Biochemist: The target is a leucine-rich repeat domain-containing protein from Hexamita inflata: MNAKTFELLRSQVSNGELKLEENENIQNLLFTDELNVAKISLYGMKNVKFDVCPENVKELIIEECFGICLTGIDQMKLSVLQINNCNINSLEPLRKLTELQQLELQYNKINDISILKNFQSITSLSLAYNRITDISVLENLNMIQSLNLNFNKIQNIKALKNLNSIKKLQLDQRYH

The starting design is a 64-residue minibinder: MSKLIKETDDFRIEEIPSDDPNSKAYRVYNKSGKLILEISGSLKLRGKDEDLLEQFIDILEESA

In silico complex, binder last:
């Protein structure tokens, strides 16, 4: 990254948050450790890689990043992750993010959510607008307080019987 | 305005008005009258024999 781009991005940091759009000088997020950034929002970026990751970022929002490669993203120590409208279908890159508290994966092409079995710290989960049919993995995620399963293909909700902390539940299965 | 959907010794479910004519909203109260869960959306399965609202009622009864 050239010095002019770095200083421009430094000037855009507000309250520990940096919002990024596609830029040829941005190939990874490691530089954000030098900017004291805890929250990053990516909008419309497809060229960013996660082969190297920052250590200080705790909240990552990824929106409309069609074709983004998520491999390596689970090196980060995230408490909040949102990946919305990014045409993703595999959650394997998220495998080690087991300390997540808030996970939002809306408007994707996800059907297999079995990796979430180890995400025991989740209190807020949105899987709306995907292709999910089997939610049995959610049976033991006892800390969930807010769950959005709107616009999937779910027919059996018996996995929800043990979600004793749940306060808000969205279950619209209308065709989308 | 609310409509009683189901009442047992352990819980009460009421349907409440929704701004979306294609969606429904429900409130679940425990036996002491405390609101414990808000549910939104269409709970009926499209073109299927099984009703999601019925499944949720079964879940609540099994937890009683």
């Amino acid at each position: 990254m050239n010095a002019k781009t770095f200083e421009l991005l430094r000037s855009q940091v507000s309250n520990g948050e940096l919002k990024l759009e596609e830029n040829e000088n941005i190939q990874n997020l490691l530089f954000t450790d030098e900017l004291n950034v805890a929250k990053i929002s990516l909008y419309g970026m497809k060229n960013v890689k996660f082969d190297v990751c920052p250590e200080n970022v705790k909240e990552l929002i990824i929106e409309e990043c069609f074709g983004i490669c998520l491999t390596g993203i689970d090196q980060m120590k995230l408490s909040v992750l949102q990946i919305n409208n990014c045409n993703i279908n595999s959650l394997e890159p998220l495998r080690k993010l087991t300390e997540l508290q808030q996970l939002e994966l809306q408007y994707n092409k996800i059907n297999d959510i079995s990796i979430l079995k180890n995400f025991q710290s989740i209190t807020s989960l949105s899987l709306a607008y995907n292709r999910i049919t089997d939610i049995s993995v959610l049976e033991n995620l006892n800390m969930i307080q807010s769950l959005n399963l709107n616009f999937n293909k779910i027919q059996n909700i018996k996995a929800l019987k043990n979600l004793n902390s749940i306060k808000k539940l969205q279950l619209d299965q209308r065709y989308h | 305005m609310s409509k009683l959907i189901k009442e047992t010794d352990d819980f009460r479910i009421e349907e409440i008005p929704s701004d979306d004519p294609n969606s429904k909203a429900y409130r679940v109260y425990n036996k002491s009258g405390k609101l414990i869960l808000e549910i939104s959306g269409s709970l009926k399965l499209r073109g299927k024999d099984e009703d999601l609202l019925e499944q949720f009622i079964d879940i609540l009864e099994e937890s009683a």

How does it sit?

Structural biologist: Every structure and binding effect here is computed, and none is measured. The binder's fourth strand pairs with the target through backbone hydrogen bonds from Glu38 and Ser40 to target Lys167, Leu169 and Leu171. Its helix lies against target Ile157, and its Asp20 forms a salt bridge with target Arg174. All three-digit positions belong to the target.

Biochemist: With that design as the baseline, say whether Ser42 to Tyr with Leu52 to Arg raises binding.

Structural biologist: It doesn't; predicted binding falls. Ser42 rests against Arg174 and Leu52 against Ile157, but the variant cannot be placed reliably, so its contacts are unknown. Neither substitution can be blamed alone.

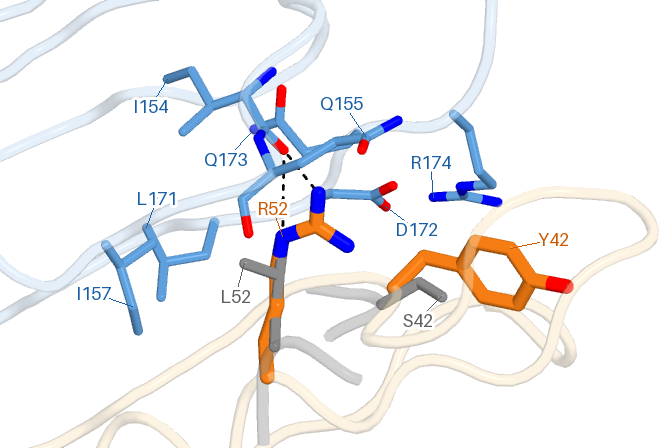
Ser42 to Tyr and Leu52 to Arg, old side chains gray and new orange, with target residues including Ile157 and Arg174 in blue. Here and below, any dashes link polar atoms that lie close in one sampled model; the discussion ignores those that don't recur across predictions.

Biochemist: Is the binder improved by Glu50 to Ser?

Structural biologist: It appears not; predicted binding hardly changes, and the baseline stays. Neither loop residue holds a steady contact, though binder Arg46 loses touch with Tyr175.

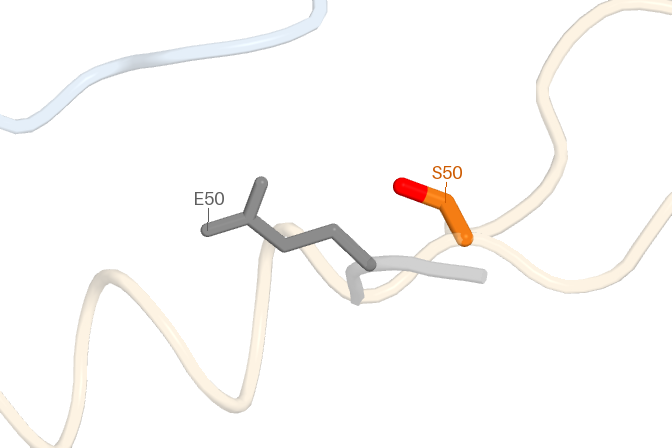
Glu50 to Ser, with the old binder overlaid on the new pose.

Biochemist: Is Ile39 to Val likely to make the binder stickier?

Structural biologist: Yes, it is predicted to be stickier and becomes the baseline. Isoleucine on this strand only grazes Leu169, while valine packs against it, perhaps because a shorter branched side chain seats more easily. Binder Phe56 loses its Ile157 contact.

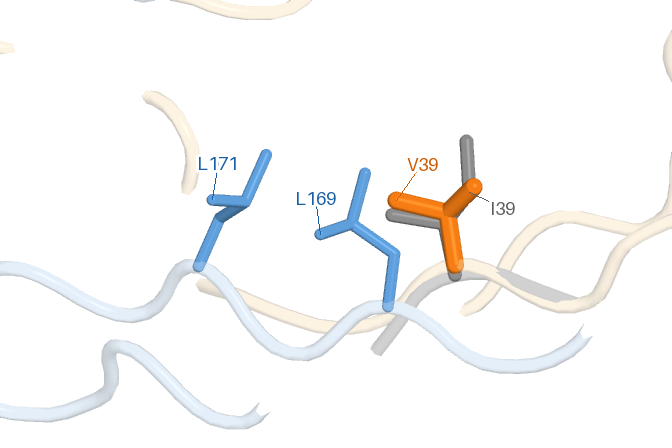
Ile39 to Val beside target Leu169 and Leu171.

Biochemist: Does binding survive Leu37 to Phe intact?

Structural biologist: No, it is predicted to weaken greatly. Leucine reaches from the strand to Ile166, Lys167 and Lys168; phenylalanine keeps only Lys167, suggesting that the rigid ring fits poorly. A new salt bridge from binder Glu62 to Lys161 doesn't compensate.

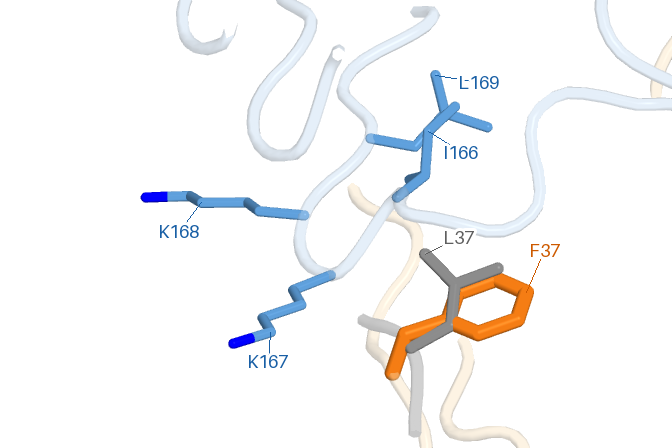
Leu37 to Phe beside target Ile166, Lys167 and Lys168.

Biochemist: Does Gly41 to Tyr with Leu45 to Glu reduce affinity?

Structural biologist: Yes, computed affinity drops sharply. Strand position 41 goes from brushing Leu171 to packing against it, loop position 45 trades Gln155 for Tyr175, and Val39 loses Leu169. Either the added bulk or the added charge could be responsible.

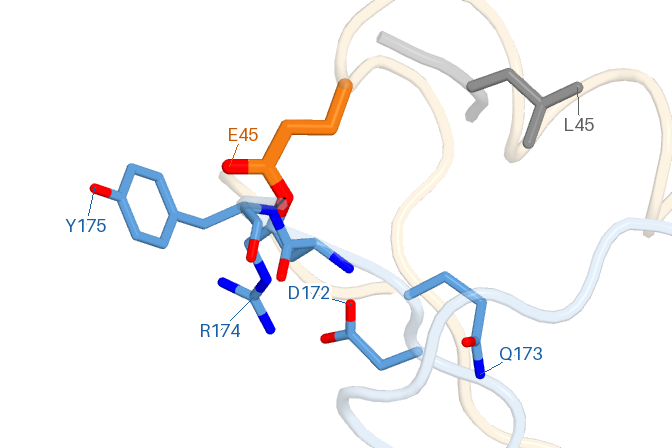
Leu45 to Glu near target Arg174 and Tyr175, with the old binder overlaid on the new pose.

Biochemist: Say whether Ser40 to Ala raises binding.

Structural biologist: It doesn't; it lowers modelled binding. Alanine lacks serine's hydroxyl but keeps the strand's backbone hydrogen bonds to Leu169 and Leu171, so the contacts don't explain the loss.

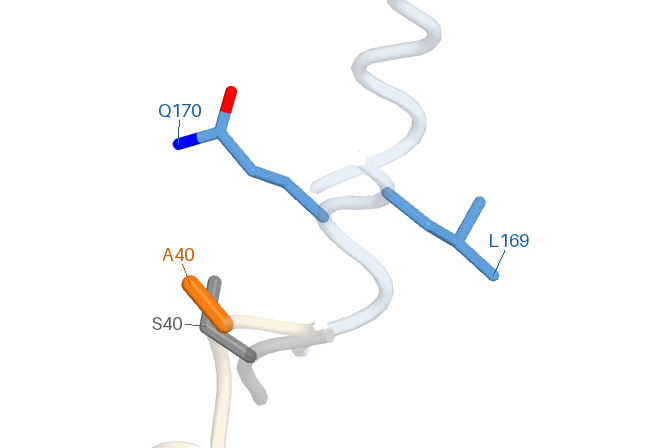
Ser40 to Ala beside target Leu169 and Gln170.

Biochemist: Is the binder improved by Leu52 to Gly?

Structural biologist: It appears not; predicted binding worsens. Leucine lies against Gln155 and Ile157, while glycine scarcely reaches Ile157. Lost packing and a more flexible helix may outweigh the contacts that binder Leu45 and Arg46 gain.

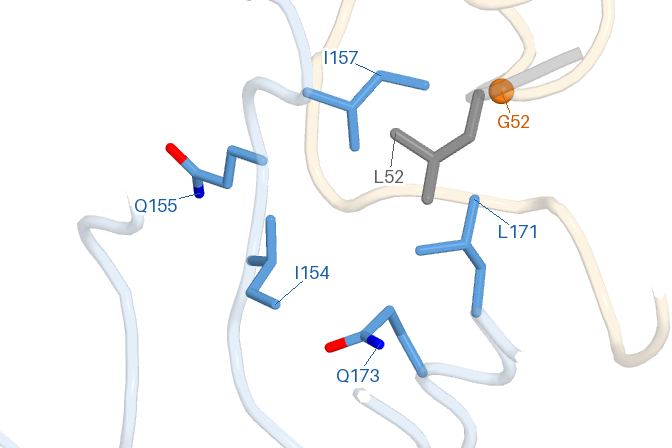
Leu52 to Gly near target Gln155 and Ile157.

Biochemist: Is Gln55 to Asn with Ile59 to Gly likely to make it stickier?

Structural biologist: No, it is expected to be less sticky. On the helix, Gln55 hydrogen-bonds to the backbone of Gln155 and Ile157, and Ile59 meets Ile157, Leu160 and Lys161. Neither shorter replacement keeps a steady contact, though this trial cannot divide the cost between them.

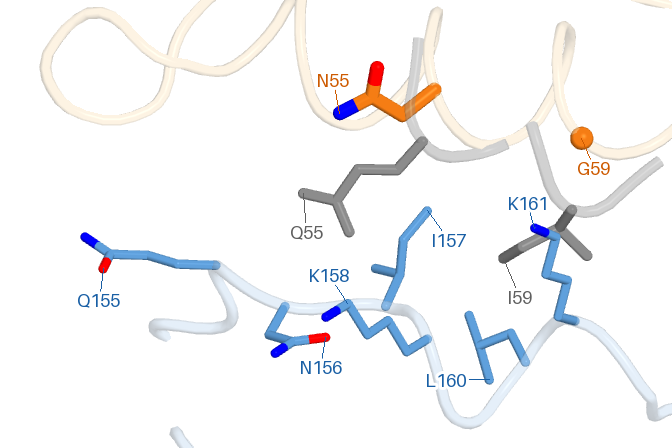
Gln55 to Asn and Ile59 to Gly near target Gln155, Ile157, Leu160 and Lys161.

Biochemist: Does binding survive Phe56 to Met intact?

Structural biologist: Yes, and it is predicted to improve, giving a new baseline. Phenylalanine on the helix packs against Leu169, whereas methionine merely brushes Ile157. The contacts don't explain the gain, though a flexible side chain may be easier to accommodate.

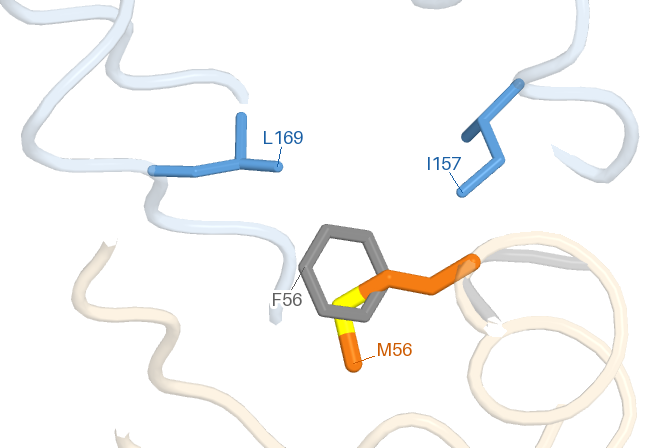
Phe56 to Met near target Ile157 and Leu169.

Biochemist: Does Met56 to Tyr reduce affinity?

Structural biologist: Yes, predicted affinity falls steeply. Tyrosine reaches Ile157, Leu169 and Leu171, far more than methionine does, but Gln55 loses its hydrogen bonds to the target backbone. The ring and its hydroxyl may push the helix out of position.

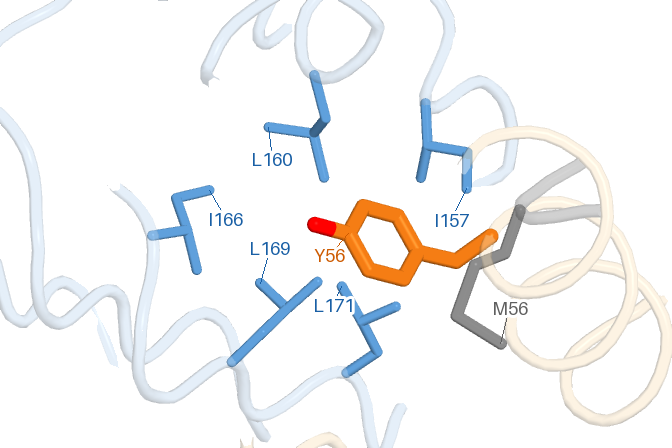
Met56 to Tyr near target Ile157, Leu169 and Leu171.

Biochemist: Say whether Ile36 to Leu raises binding.

Structural biologist: It doesn't; computed binding is lower. Both residues only skim Ile166 and Lys167, so the contacts offer no reason. Isoleucine's greater preference for strands might matter.

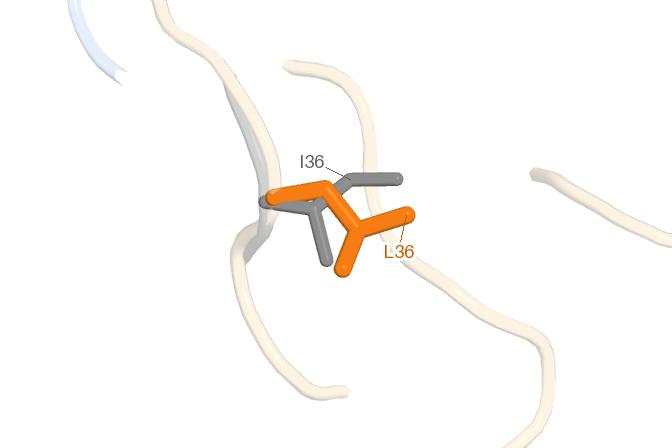
Ile36 to Leu on the binder.

Biochemist: Is the binder improved by Ile36 to Pro with Leu37 to Ile?

Structural biologist: It appears not; predicted binding is far worse. The original pair lies by Ile166 and Lys167, but the variant has no dependable placement. Proline lacks a backbone amide hydrogen and may disrupt the strand, although its effect isn't isolated.

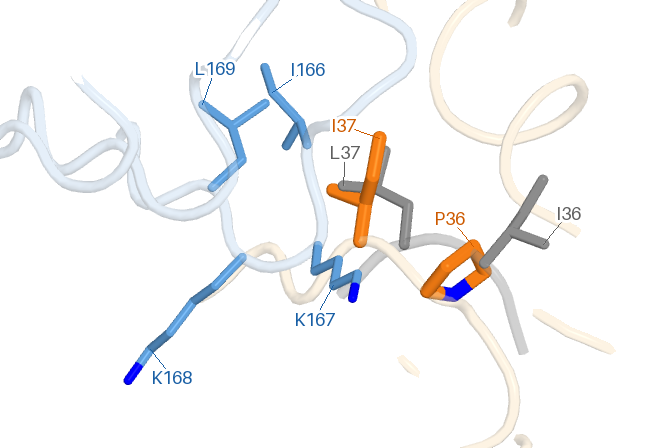
Ile36 to Pro and Leu37 to Ile near target Ile166 and Lys167.

Biochemist: Is Asp49 to Tyr with Glu50 to Gly likely to make it stickier?

Structural biologist: Yes, it is predicted to be stickier, and both substitutions enter the baseline. Neither acidic loop residue holds the target steadily. Tyr49 now lies against Gln155 and Asn156, Gly50 stays free, and Ser42 gains a hydrogen bond to the Gln173 backbone. The ring may add packing while glycine lets the loop turn, but the credit can't be separated.

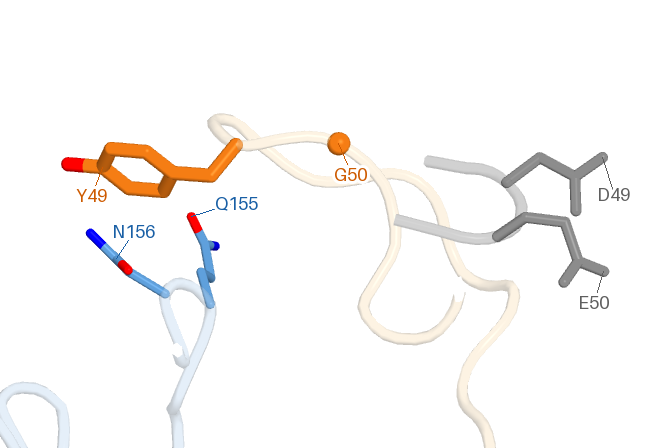
Asp49 to Tyr and Glu50 to Gly near target Gln155 and Asn156, with the old binder overlaid on the new pose.

Biochemist: On this baseline, does binding survive Met56 to Tyr intact?

Structural biologist: No, modelled binding again weakens greatly. A glancing contact with Ile157 becomes packing against Ile157 and Leu169, but Gln55 loses its hydrogen bond to Ile157 and Tyr49 loses Asn156. Both trials suggest that tyrosine here gains contact at its neighbours' expense.

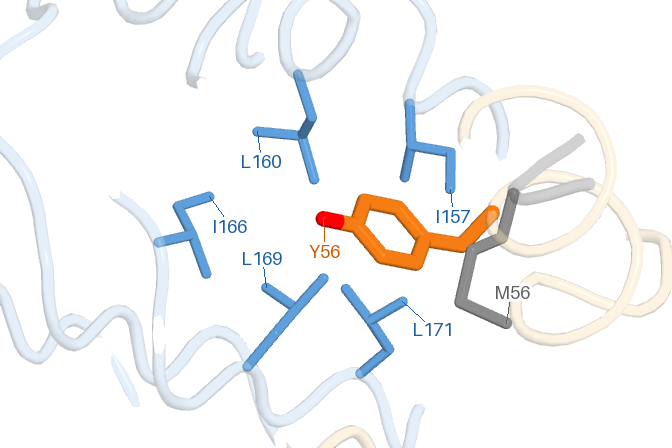
Met56 to Tyr near target Ile157 and Leu169.

Biochemist: Does Leu52 to Glu reduce affinity?

Structural biologist: Yes, the predicted loss is large. Position 52 leaves Gln155 and Ile157 for Leu171, and Ser42 loses hydrogen bonds to Asp172 and Gln173. A carboxylate is probably costly to bury among these hydrophobic side chains.

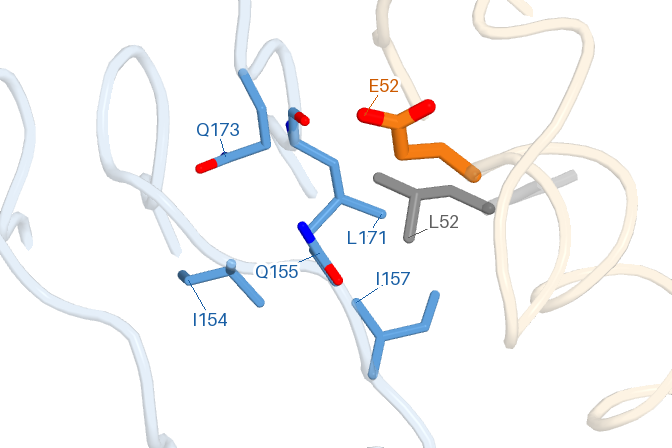
Leu52 to Glu near target Gln155, Ile157 and Leu171.

Biochemist: Say whether Leu52 to Tyr raises binding.

Structural biologist: It doesn't; it lowers predicted binding severely. Tyrosine keeps Ile157, adds Leu171 and Gln173, and hydrogen-bonds to the Ile154 backbone, while binder Asp58 gains a salt bridge to Lys158. Yet its Gln155 contact goes, as does Ser42's bond to Asp172. The ring may be too bulky.

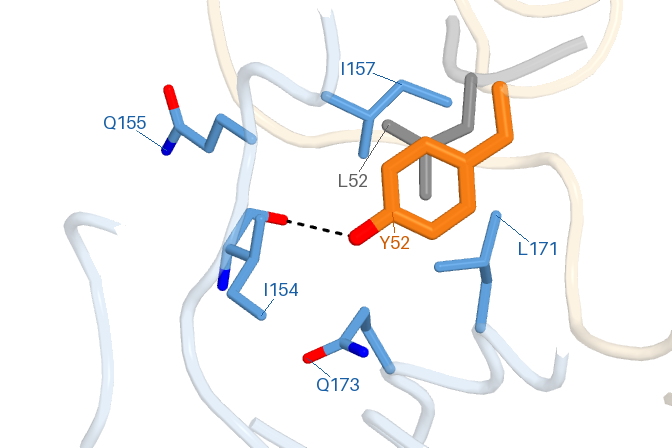
Leu52 to Tyr near target Ile154, Ile157, Leu171 and Gln173.

Biochemist: Is the binder improved by Tyr49 to Phe?

Structural biologist: It appears not; computed binding is much worse. Without its hydroxyl, the ring moves from Gln155 and Asn156 to Leu171. Asp20's salt bridge to Arg174 and Ser42's bond to Asp172 also disappear. The hydroxyl plausibly keeps this loop on the polar patch.

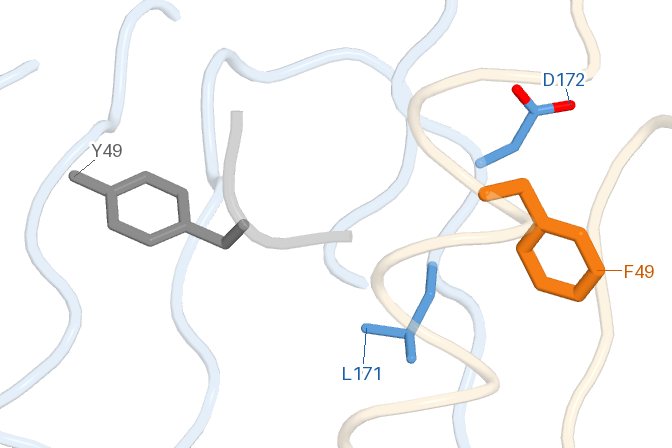
Tyr49 to Phe near target Leu171 and Asp172, with the old binder overlaid on the new pose.

Biochemist: Is Asp51 to Pro with Ile59 to Phe likely to make it stickier?

Structural biologist: No, it is expected to be far less sticky. Loop position 51 has no lasting contact either way. Phe59 keeps Ile157 and Lys161 and adds Lys158, but Tyr49 loses Gln155 and Asn156, and Ser42 its bond to Gln173. A stiffer loop or a crowded helix could be the cause.

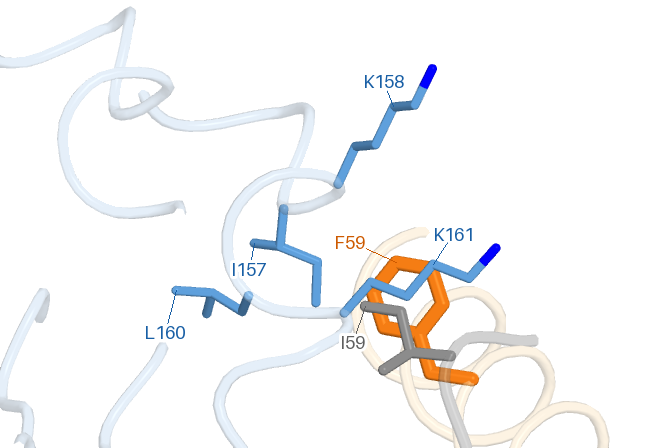
Ile59 to Phe near target Ile157, Lys158 and Lys161.

Biochemist: Does binding survive Leu37 to Gly intact?

Structural biologist: No, predicted binding weakens sharply. Leucine's packing against Ile166 and Lys167 dwindles to a faint touch on Lys167, and glycine may also loosen the strand.

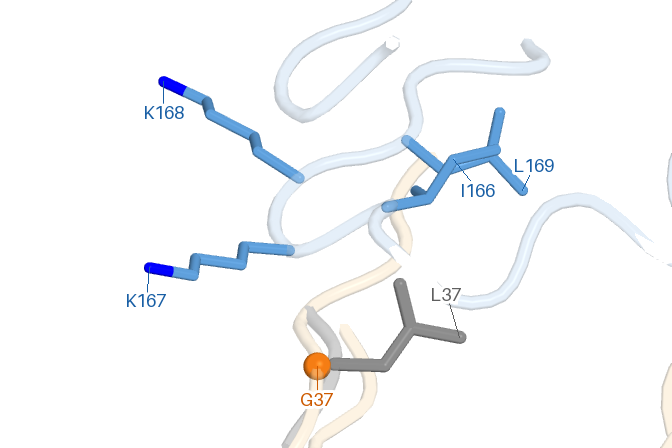
Leu37 to Gly beside target Ile166 and Lys167.

Biochemist: Which design comes out best overall?

Structural biologist: The one carrying Ile39 to Val, Asp49 to Tyr, Glu50 to Gly and Phe56 to Met. It is predicted to bind far better than the start, with a confidently modelled interface: MSKLIKETDDFRIEEIPSDDPNSKAYRVYNKSGKLILEVSGSLKLRGKYGDLLEQMIDILEESA

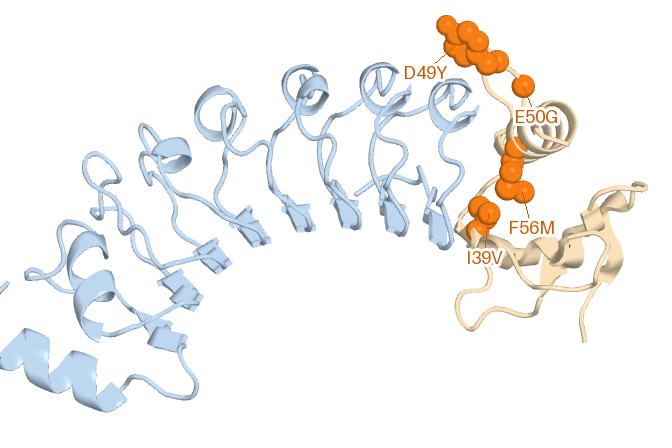
The final complex, target pale blue and binder pale orange, with side chains that differ from the start as orange spheres.

Biochemist: What does this target want from a binder?

Structural biologist: The predictions favor a strand paired through binder Glu38 and Ser40, with leucine at 37 against target Ile166 and Lys167 and a compact valine at 39 against Leu169. They also prefer isoleucine to leucine at 36 and serine to alanine at 40.

On the helix, they favor aliphatic Leu52 and Ile59 around target Ile157, Gln55 reaching the target backbone, and flexible methionine at 56. In the loops, they favor Tyr49, hydroxyl included and with Gly50 beside it, against Gln155 and Asn156, while Ser42 and Asp20 hold the stretch from Asp172 to Arg174.

They disfavor glycine or phenylalanine at 37, glycine, glutamate or tyrosine at 52, tyrosine at 56 and phenylalanine at 49. Larger rings on the helix touch more of the target, yet those designs lose hydrogen bonds elsewhere and are predicted to bind much less well.